# Tuning a minibinder against a Sel1 repeat protein

The target, a Sel1 repeat family protein from Thiospirillum jenense (possibly a single domain of it): MQLLAEQGNAKAQSNLGVMYENGRGVAQDYAEAVRWFRKAADQGDAKAQLNFGVKYFEGRGIKQDYAEALRWFRKAADQGFAQAQSNLGVMYAEGQGVTQDDAEALKWFKLAEAAGNTDATKACAELSKLMTPEQIATAQQRATEWMQKRQATAPQ

The starting binder, 86 residues long: SGSVYGVNAFIVKRAVRLLKEGKLSEEEAREILRRYADYIVRRYSPEALREQARAHWEAVREEFGEEFANEALREFLRHLREAARR

The site lies on the target's helices, where a hydrophobic patch of Val90, Ala93, Phe109, Ala123, Leu127 and Leu130 sits among the acidic Glu94, Asp102, Asp119 and Glu126. The binder's first helix covers this patch, its N-terminal loop reaches target Phe57 and Asn87, and its second helix passes target Lys122 and Lys129.

Every structure here is a model, and every verdict on binding is a prediction drawn from it. Each design is made from the running best, initially the starting binder, and compared with it. Mutations always refer to the binder.

## 1. p.Tyr5Phe/p.Lys13Ile

What happens when the N-terminal loop loses a hydroxyl and the first helix loses a charge?

Computed binding goes down sharply, and no reliable pose emerges. Binder Tyr5 rests on target Phe57, a contact phenylalanine could plausibly keep. Isoleucine cannot replace the salt bridge from binder Lys13 to target Glu94, making it the likelier cause.

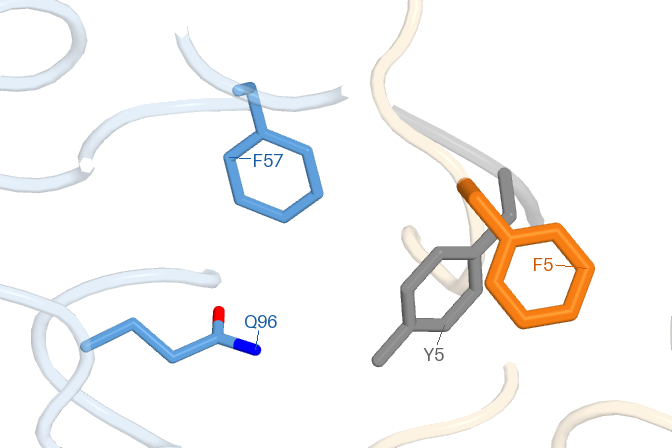
Close-up of p.Tyr5Phe, with the old side chain gray, the new one orange, and target Phe57 and Gln96 blue. Here and below, any dashes link polar atoms that lie close in one sampled model; the text goes by what most predictions agree on, which may be fewer bonds.

## 2. p.Ser3Met/p.Arg14Lys

How does a loop methionine fare alongside a shorter basic residue in the first helix?

The pair is predicted to be helpful and enters the running best. Met3 packs against target Asn87, which serine only grazes. Lys14 gives up arginine's hydrogen bond to the target's Ala93 backbone, but keeps the Asp102 salt bridge and lies against Leu127 and Leu130. Added packing at either position may explain the gain.

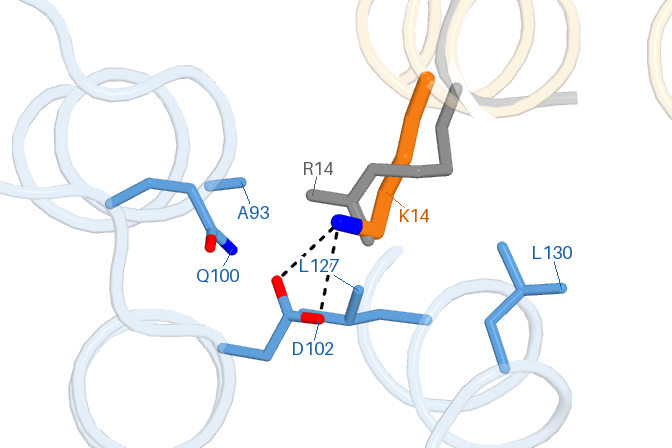
The mutation p.Arg14Lys among target Ala93, Asp102, Leu127 and Leu130.

## 3. p.Val7Pro/p.Phe10Met

What comes of reshaping two first-helix residues over the hydrophobic patch?

Computed binding holds about level, and the running best stays. Pro7 keeps target Phe109 and trades Ser86 for Asp119 and Ala123. Met10 retains target Val90, Ala93, Glu94 and Phe109 but lacks the ring's reach to Ala123 and Leu127. Packing seems merely redistributed.

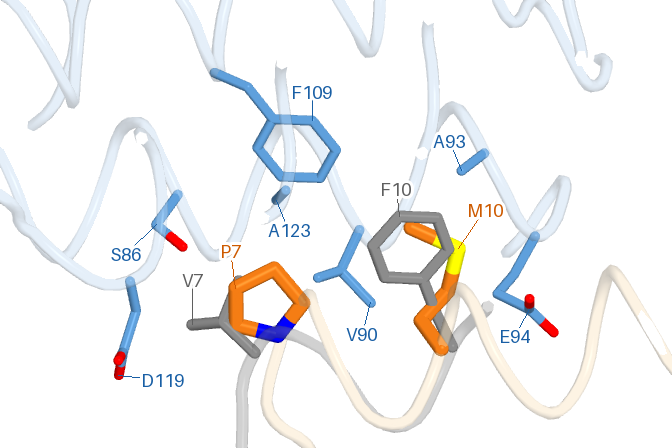
The mutations p.Val7Pro/p.Phe10Met with target Val90, Ala93, Phe109 and Ala123.

## 4. p.Asn8Phe/p.Tyr36Ile

What if the first helix gains an aromatic ring and the second loses one?

This design is favored by the calculation and becomes the running best. Binder Asn8 hydrogen-bonds to the backbone of target Asp119 and Ala123; Phe8 instead packs against both, along with Lys122. Position 36 makes no lasting target contact before or after. The new ring's broad surface is thus the likelier contributor, though Ile36 could act through the binder's fold.

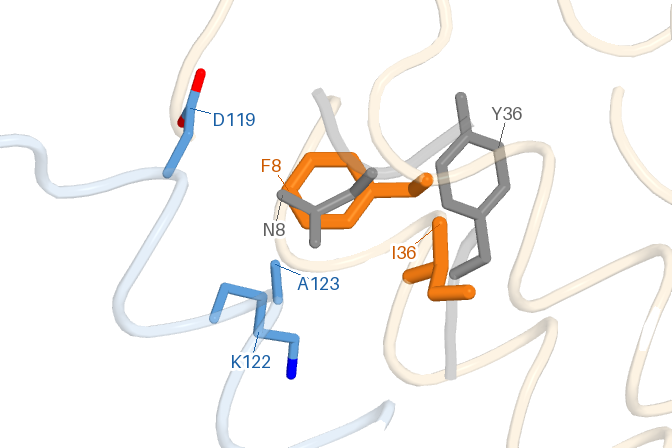
A view of p.Asn8Phe/p.Tyr36Ile with target Asp119, Lys122 and Ala123.

## 5. p.Ser1Ala/p.Met3Lys/p.Ala15Thr/p.Arg35Leu

How do four mutations fare that add a charge to the loop and remove one from the second helix?

Together they are predicted to be harmful. Leu35 removes arginine's charge from beside target Lys122 and Lys129, but also its salt bridge to Glu126. Lys3 settles against target Gln83, while binder positions 1 and 15 remain marginal. The lost bridge is one suspect, but the contacts do not settle the cause.

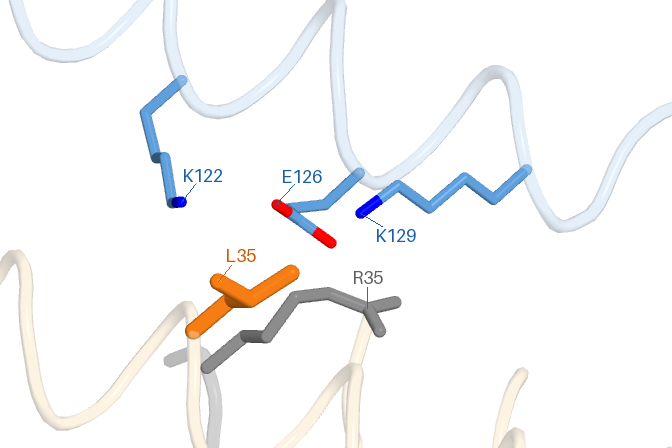
The mutation p.Arg35Leu beside target Lys122, Glu126 and Lys129.

## 6. p.Gly2His/p.Phe10Leu/p.Arg35Lys/p.Tyr39Glu

What follows from altering contacts in the loop and both interface helices at once?

The calculation strongly disfavors the set and cannot place the binder with confidence. In the running best, Tyr39 hydrogen-bonds to target Asp119 and the Thr118 backbone while leaning on Lys122. Glutamate there would put like charges together, a plausible penalty, although the other mutations may contribute.

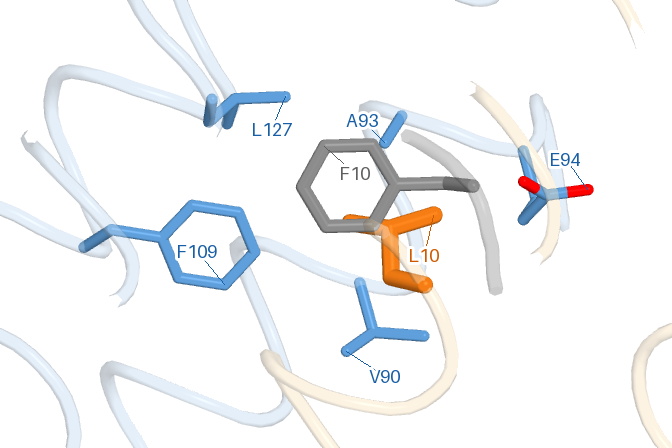
The mutation p.Phe10Leu with target Val90, Ala93, Glu94, Phe109 and Leu127.

## 7. p.Ala9His/p.Ile11Arg/p.Leu18Phe/p.Tyr39Trp

How does the site respond to four larger side chains?

Computed binding goes far down, leaving no dependable pose. Beforehand, binder Ile11 sits against target Glu126, Leu18 against target Leu130, and Ala9 just reaches target Glu94. Crowding is possible, and tryptophan also lacks the hydroxyl of binder Tyr39.

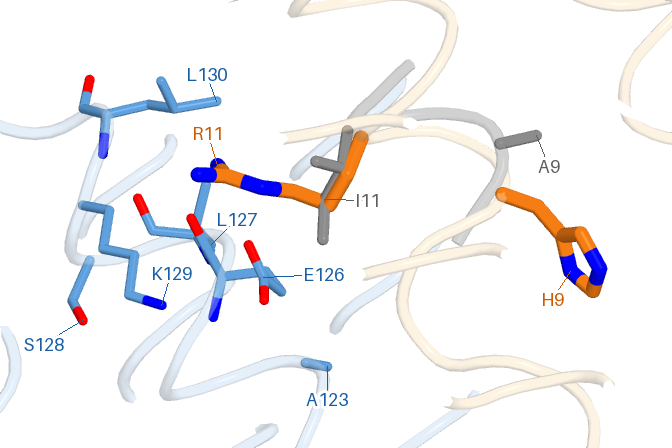
The mutations p.Ala9His/p.Ile11Arg laid onto the earlier design's pose, near target Ala123, Glu126, Leu127 and Leu130.

## 8. p.Phe8Ile/p.Phe10Leu/p.Lys14His/p.Leu18Phe

What does rearranging the rings along the first helix do?

It is predicted to be very harmful, and the complex cannot be modeled reliably. The binder loses the rings covering target Lys122 and Phe109. Histidine, mostly uncharged at neutral pH, is also a poor substitute in the salt bridge to target Asp102. Any of the four mutations could matter.

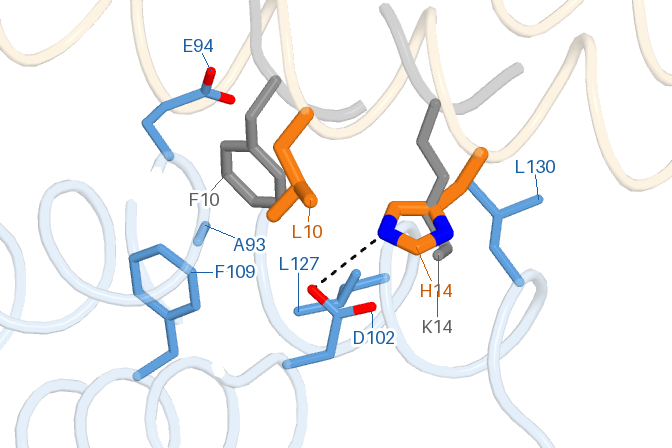
The mutations p.Phe10Leu/p.Lys14His with target Glu94, Asp102, Phe109 and Leu130.

## 9. p.Ala9Thr/p.Tyr39Pro

What is the effect of threonine in the first helix and proline in the second?

Computed binding goes down steeply. Pro39 only brushes target Lys122, and tyrosine's hydrogen bonds to target Thr118 and Asp119 vanish. Lacking a backbone NH, proline may also distort its helix. Binder position 9 hardly engages the target either way, so Pro39 is the more probable cause.

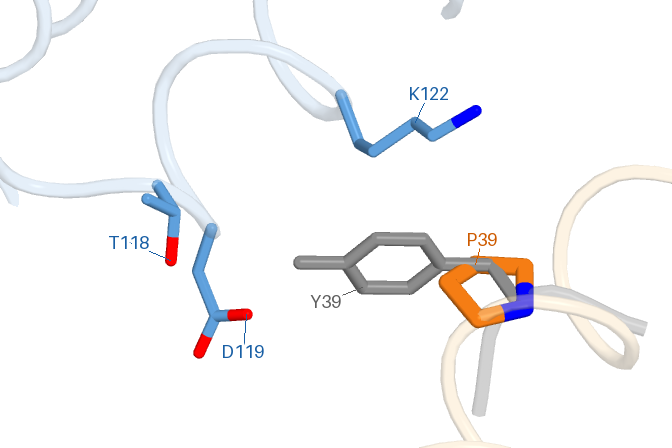
The mutation p.Tyr39Pro beside target Thr118, Asp119 and Lys122.

## 10. p.Met3Tyr/p.Lys14Val

What happens with an aromatic residue in the loop and valine at position 14?

The pair is heavily disfavored by the calculation, with no trustworthy pose. Binder Met3 only skims target Gln83 and Asn87 in the running best, whereas Lys14 pairs with target Asp102 and touches Leu130. Valine has neither lysine's charge nor its reach, which may explain the drop.

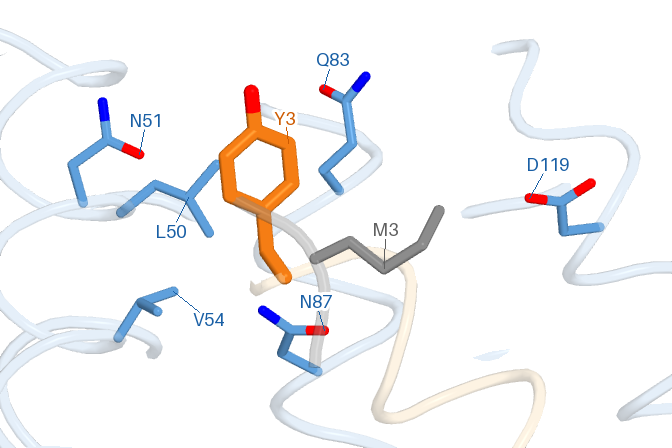
The mutation p.Met3Tyr near target Val54, Gln83 and Asn87.

## 11. p.Gly2Tyr/p.Ile11Val/p.Arg35Gln/p.Tyr44Trp

How do bulkier loops combine with a smaller residue 11 and a neutral residue 35?

They are predicted to be harmless, though they are not carried forward. Gln35 exchanges the salt bridge to target Glu126 for a hydrogen bond to Lys122, suggesting that the bridge is replaceable. Val11 keeps target Glu126 and adds Leu127. Tyr2 loses a backbone hydrogen bond to target Asn87, and Trp44 touches target Asp119 without tyrosine's hydrogen bond.

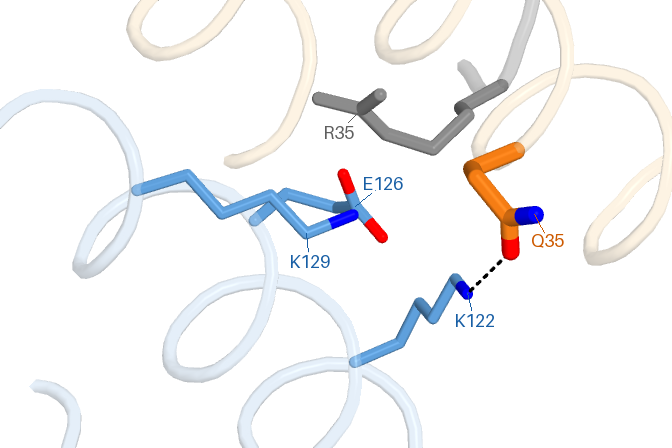
The mutation p.Arg35Gln with target Lys122, Glu126 and Lys129.

## 12. p.Val4Leu/p.Arg35Trp

What if a loop valine lengthens and the second helix takes a tryptophan?

Computed binding goes down greatly, and the binder's placement becomes uncertain. Binder Val4 nestles among target Phe57, Asn87 and Val90, where leucine may fit differently. A rigid indole may also suit the target's charged Lys122, Glu126 and Lys129 less well than flexible, polar arginine or glutamine.

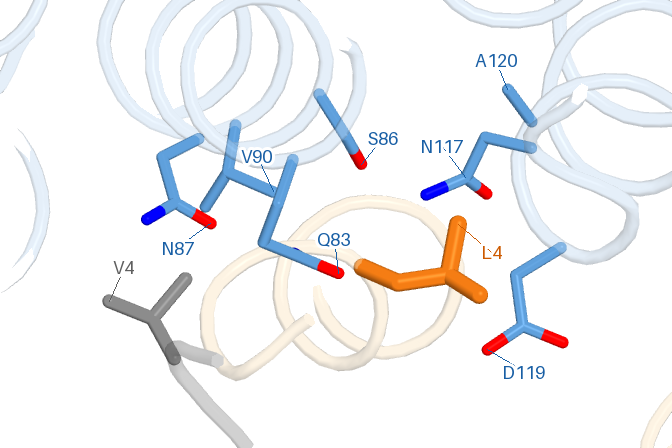
The mutation p.Val4Leu laid onto the earlier design's pose, near target Ser86, Asn87 and Val90.

## 13. p.Phe10Val/p.Lys13Asn

What comes of shortening two side chains facing target Glu94?

The design is disfavored by the calculation. Val10 still meets target Ala93, Glu94 and Phe109 and adds Val90, but loses Leu127. Asn13 offers target Glu94 a hydrogen bond in place of a salt bridge, and binder Gly2 and Val4 lose contacts too. Weaker charge pairing would fit design 1 as well.

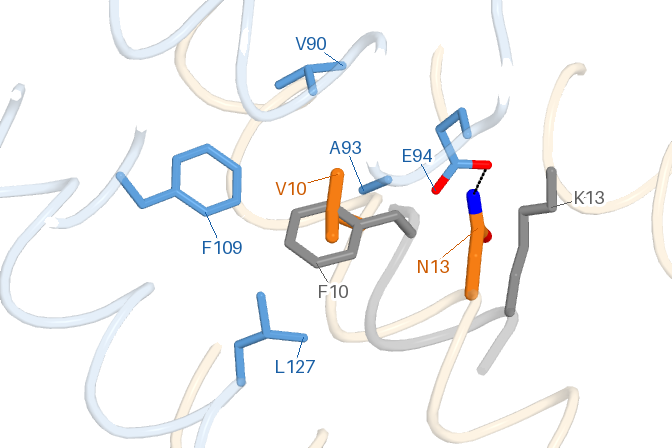
The mutations p.Phe10Val/p.Lys13Asn among target Val90, Glu94, Phe109 and Leu127.

## 14. p.Phe10Leu/p.Lys14Arg

How does leucine at position 10 fare when arginine returns to position 14?

Computed binding is essentially unchanged, so the running best stands. Leu10 covers the same target residues as valine in design 13. Arg14 holds target Asp102 and Leu130 and regains the hydrogen bond to the Ala93 backbone. Leu10 alone therefore seems unlikely to explain designs 6 and 8.

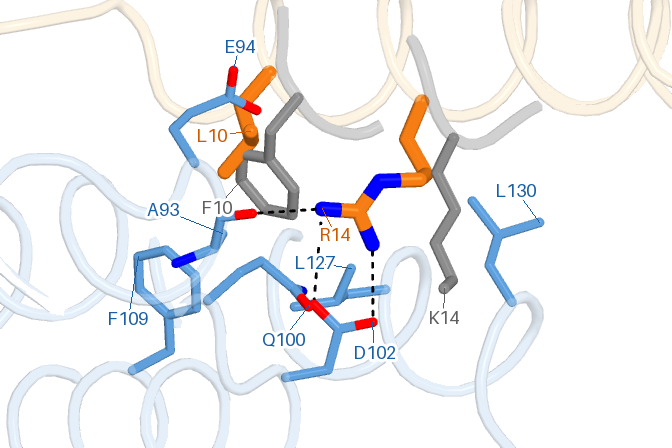
The mutations p.Phe10Leu/p.Lys14Arg with target Ala93, Asp102, Phe109 and Leu130.

## 15. p.Phe10Val/p.Lys13Glu/p.Lys14Glu/p.Ala15Val

What happens when two first-helix charges are reversed between new valines?

The combination is predicted to be severely harmful and yields no credible pose. Binder Lys13 and Lys14 pair with target Glu94 and Asp102, respectively. Glutamates would probably turn both attractions into repulsions, whatever the valines add.

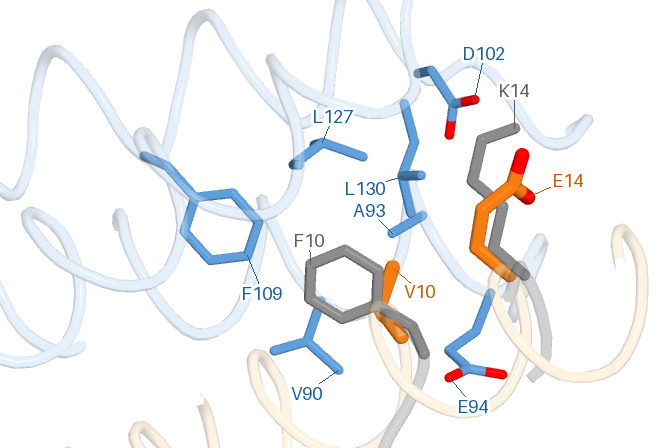
The mutations p.Phe10Val/p.Lys14Glu laid onto the earlier design's pose, with target Glu94, Asp102 and Phe109.

## 16. p.Val4Pro/p.His79Phe

What do a loop proline and a fourth-helix phenylalanine change?

The calculation has no real preference, and the running best remains. Pro4 keeps target Phe57 while releasing Asn87 and Val90; binder position 79 has no steady target contact in either form. Elsewhere, binder Ile11, Lys14 and Leu24 gain packing on the hydrophobic patch, perhaps offsetting the losses.

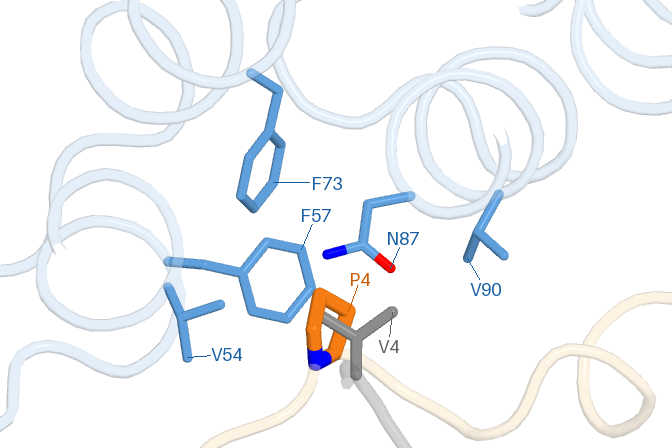
The mutation p.Val4Pro among target Phe57, Phe73, Asn87 and Val90.

## 17. p.Val7Phe/p.Phe8Arg/p.Ala15Met/p.Leu18Tyr

How does the first helix fare with more bulk and another positive charge?

Computed binding goes down markedly, with no convincing pose. Binder Val7 fits against target Val90 and Phe109, and Leu18 against target Leu130, where rings may be too large. Arg8 would also lie near target Lys122. These possibilities cannot be separated.

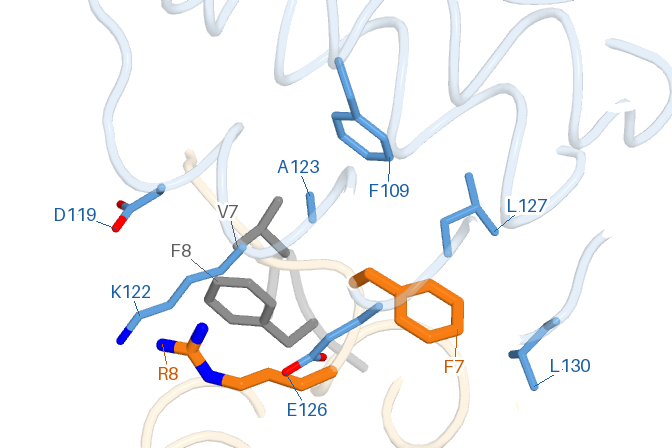
The mutations p.Val7Phe/p.Phe8Arg with target Phe109, Asp119, Lys122 and Ala123.

## 18. p.Val4Pro/p.Phe10Met/p.Ile32Thr/p.His79Phe

What if the mutations of design 16 are joined by methionine at 10 and threonine at 32?

Computed binding goes up, and all four enter the running best. Pro4 again rests on target Phe57. Met10 covers target Ala93, Glu94 and Phe109, leaving Leu127 to binder Lys14. In the second helix, Thr32 only grazes target Leu130, where isoleucine packs. Comparison with design 16 points to Met10, Thr32 or their interplay with the other two, but the contacts do not clearly explain the gain.

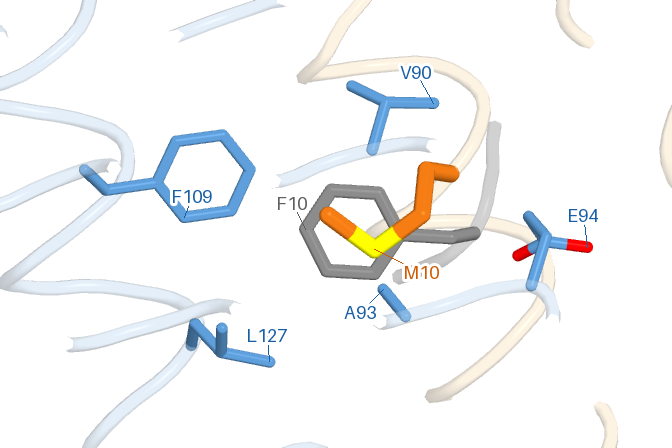
The mutation p.Phe10Met with target Val90, Ala93, Glu94, Phe109 and Leu127.

## What this target wants from a binder

Design 18 is the overall best, with predicted binding far above the start. It carries p.Ser3Met/p.Val4Pro/p.Asn8Phe/p.Phe10Met/p.Arg14Lys/p.Ile32Thr/p.Tyr36Ile/p.His79Phe.

Its sequence: SGMPYGVFAMIVKKAVRLLKEGKLSEEEARETLRRIADYIVRRYSPEALREQARAHWEAVREEFGEEFANEALREFLRFLREAARR

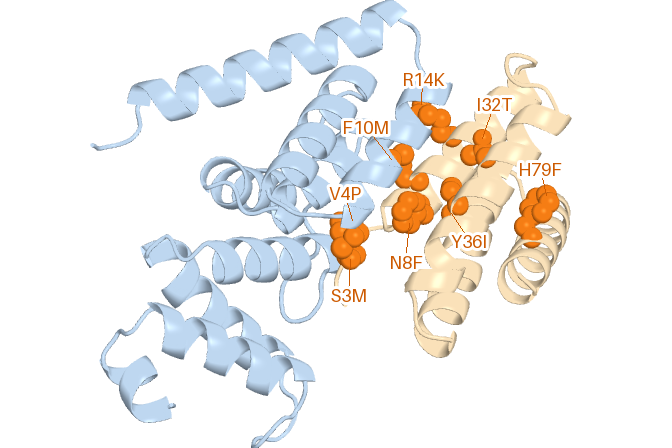
The whole final complex, with the target pale blue, the binder pale orange and side chains that differ from the start as orange spheres.

Because every design combines mutations, preferences at single positions are inferences. The predictions favor positive charge on the first helix: lysine at 13 for target Glu94, and lysine or arginine at 14 for target Asp102. On the second helix they favor Tyr39, which both packs and hydrogen-bonds at target Asp119.

Across the hydrophobic patch, they favor compact nonpolar residues at binder positions 7 and 11, methionine, phenylalanine or leucine at 10, and leucine at 18. Binder Phe8 covers target Asp119 and Lys122, while valine or proline at 4 meets target Phe57. Binder position 35 accepts arginine or glutamine beside target Glu126.

The predictions disfavor designs that remove or reverse the charge at binder positions 13 or 14, replace Tyr39, put aromatic rings at 7 or 18, or make 35 hydrophobic.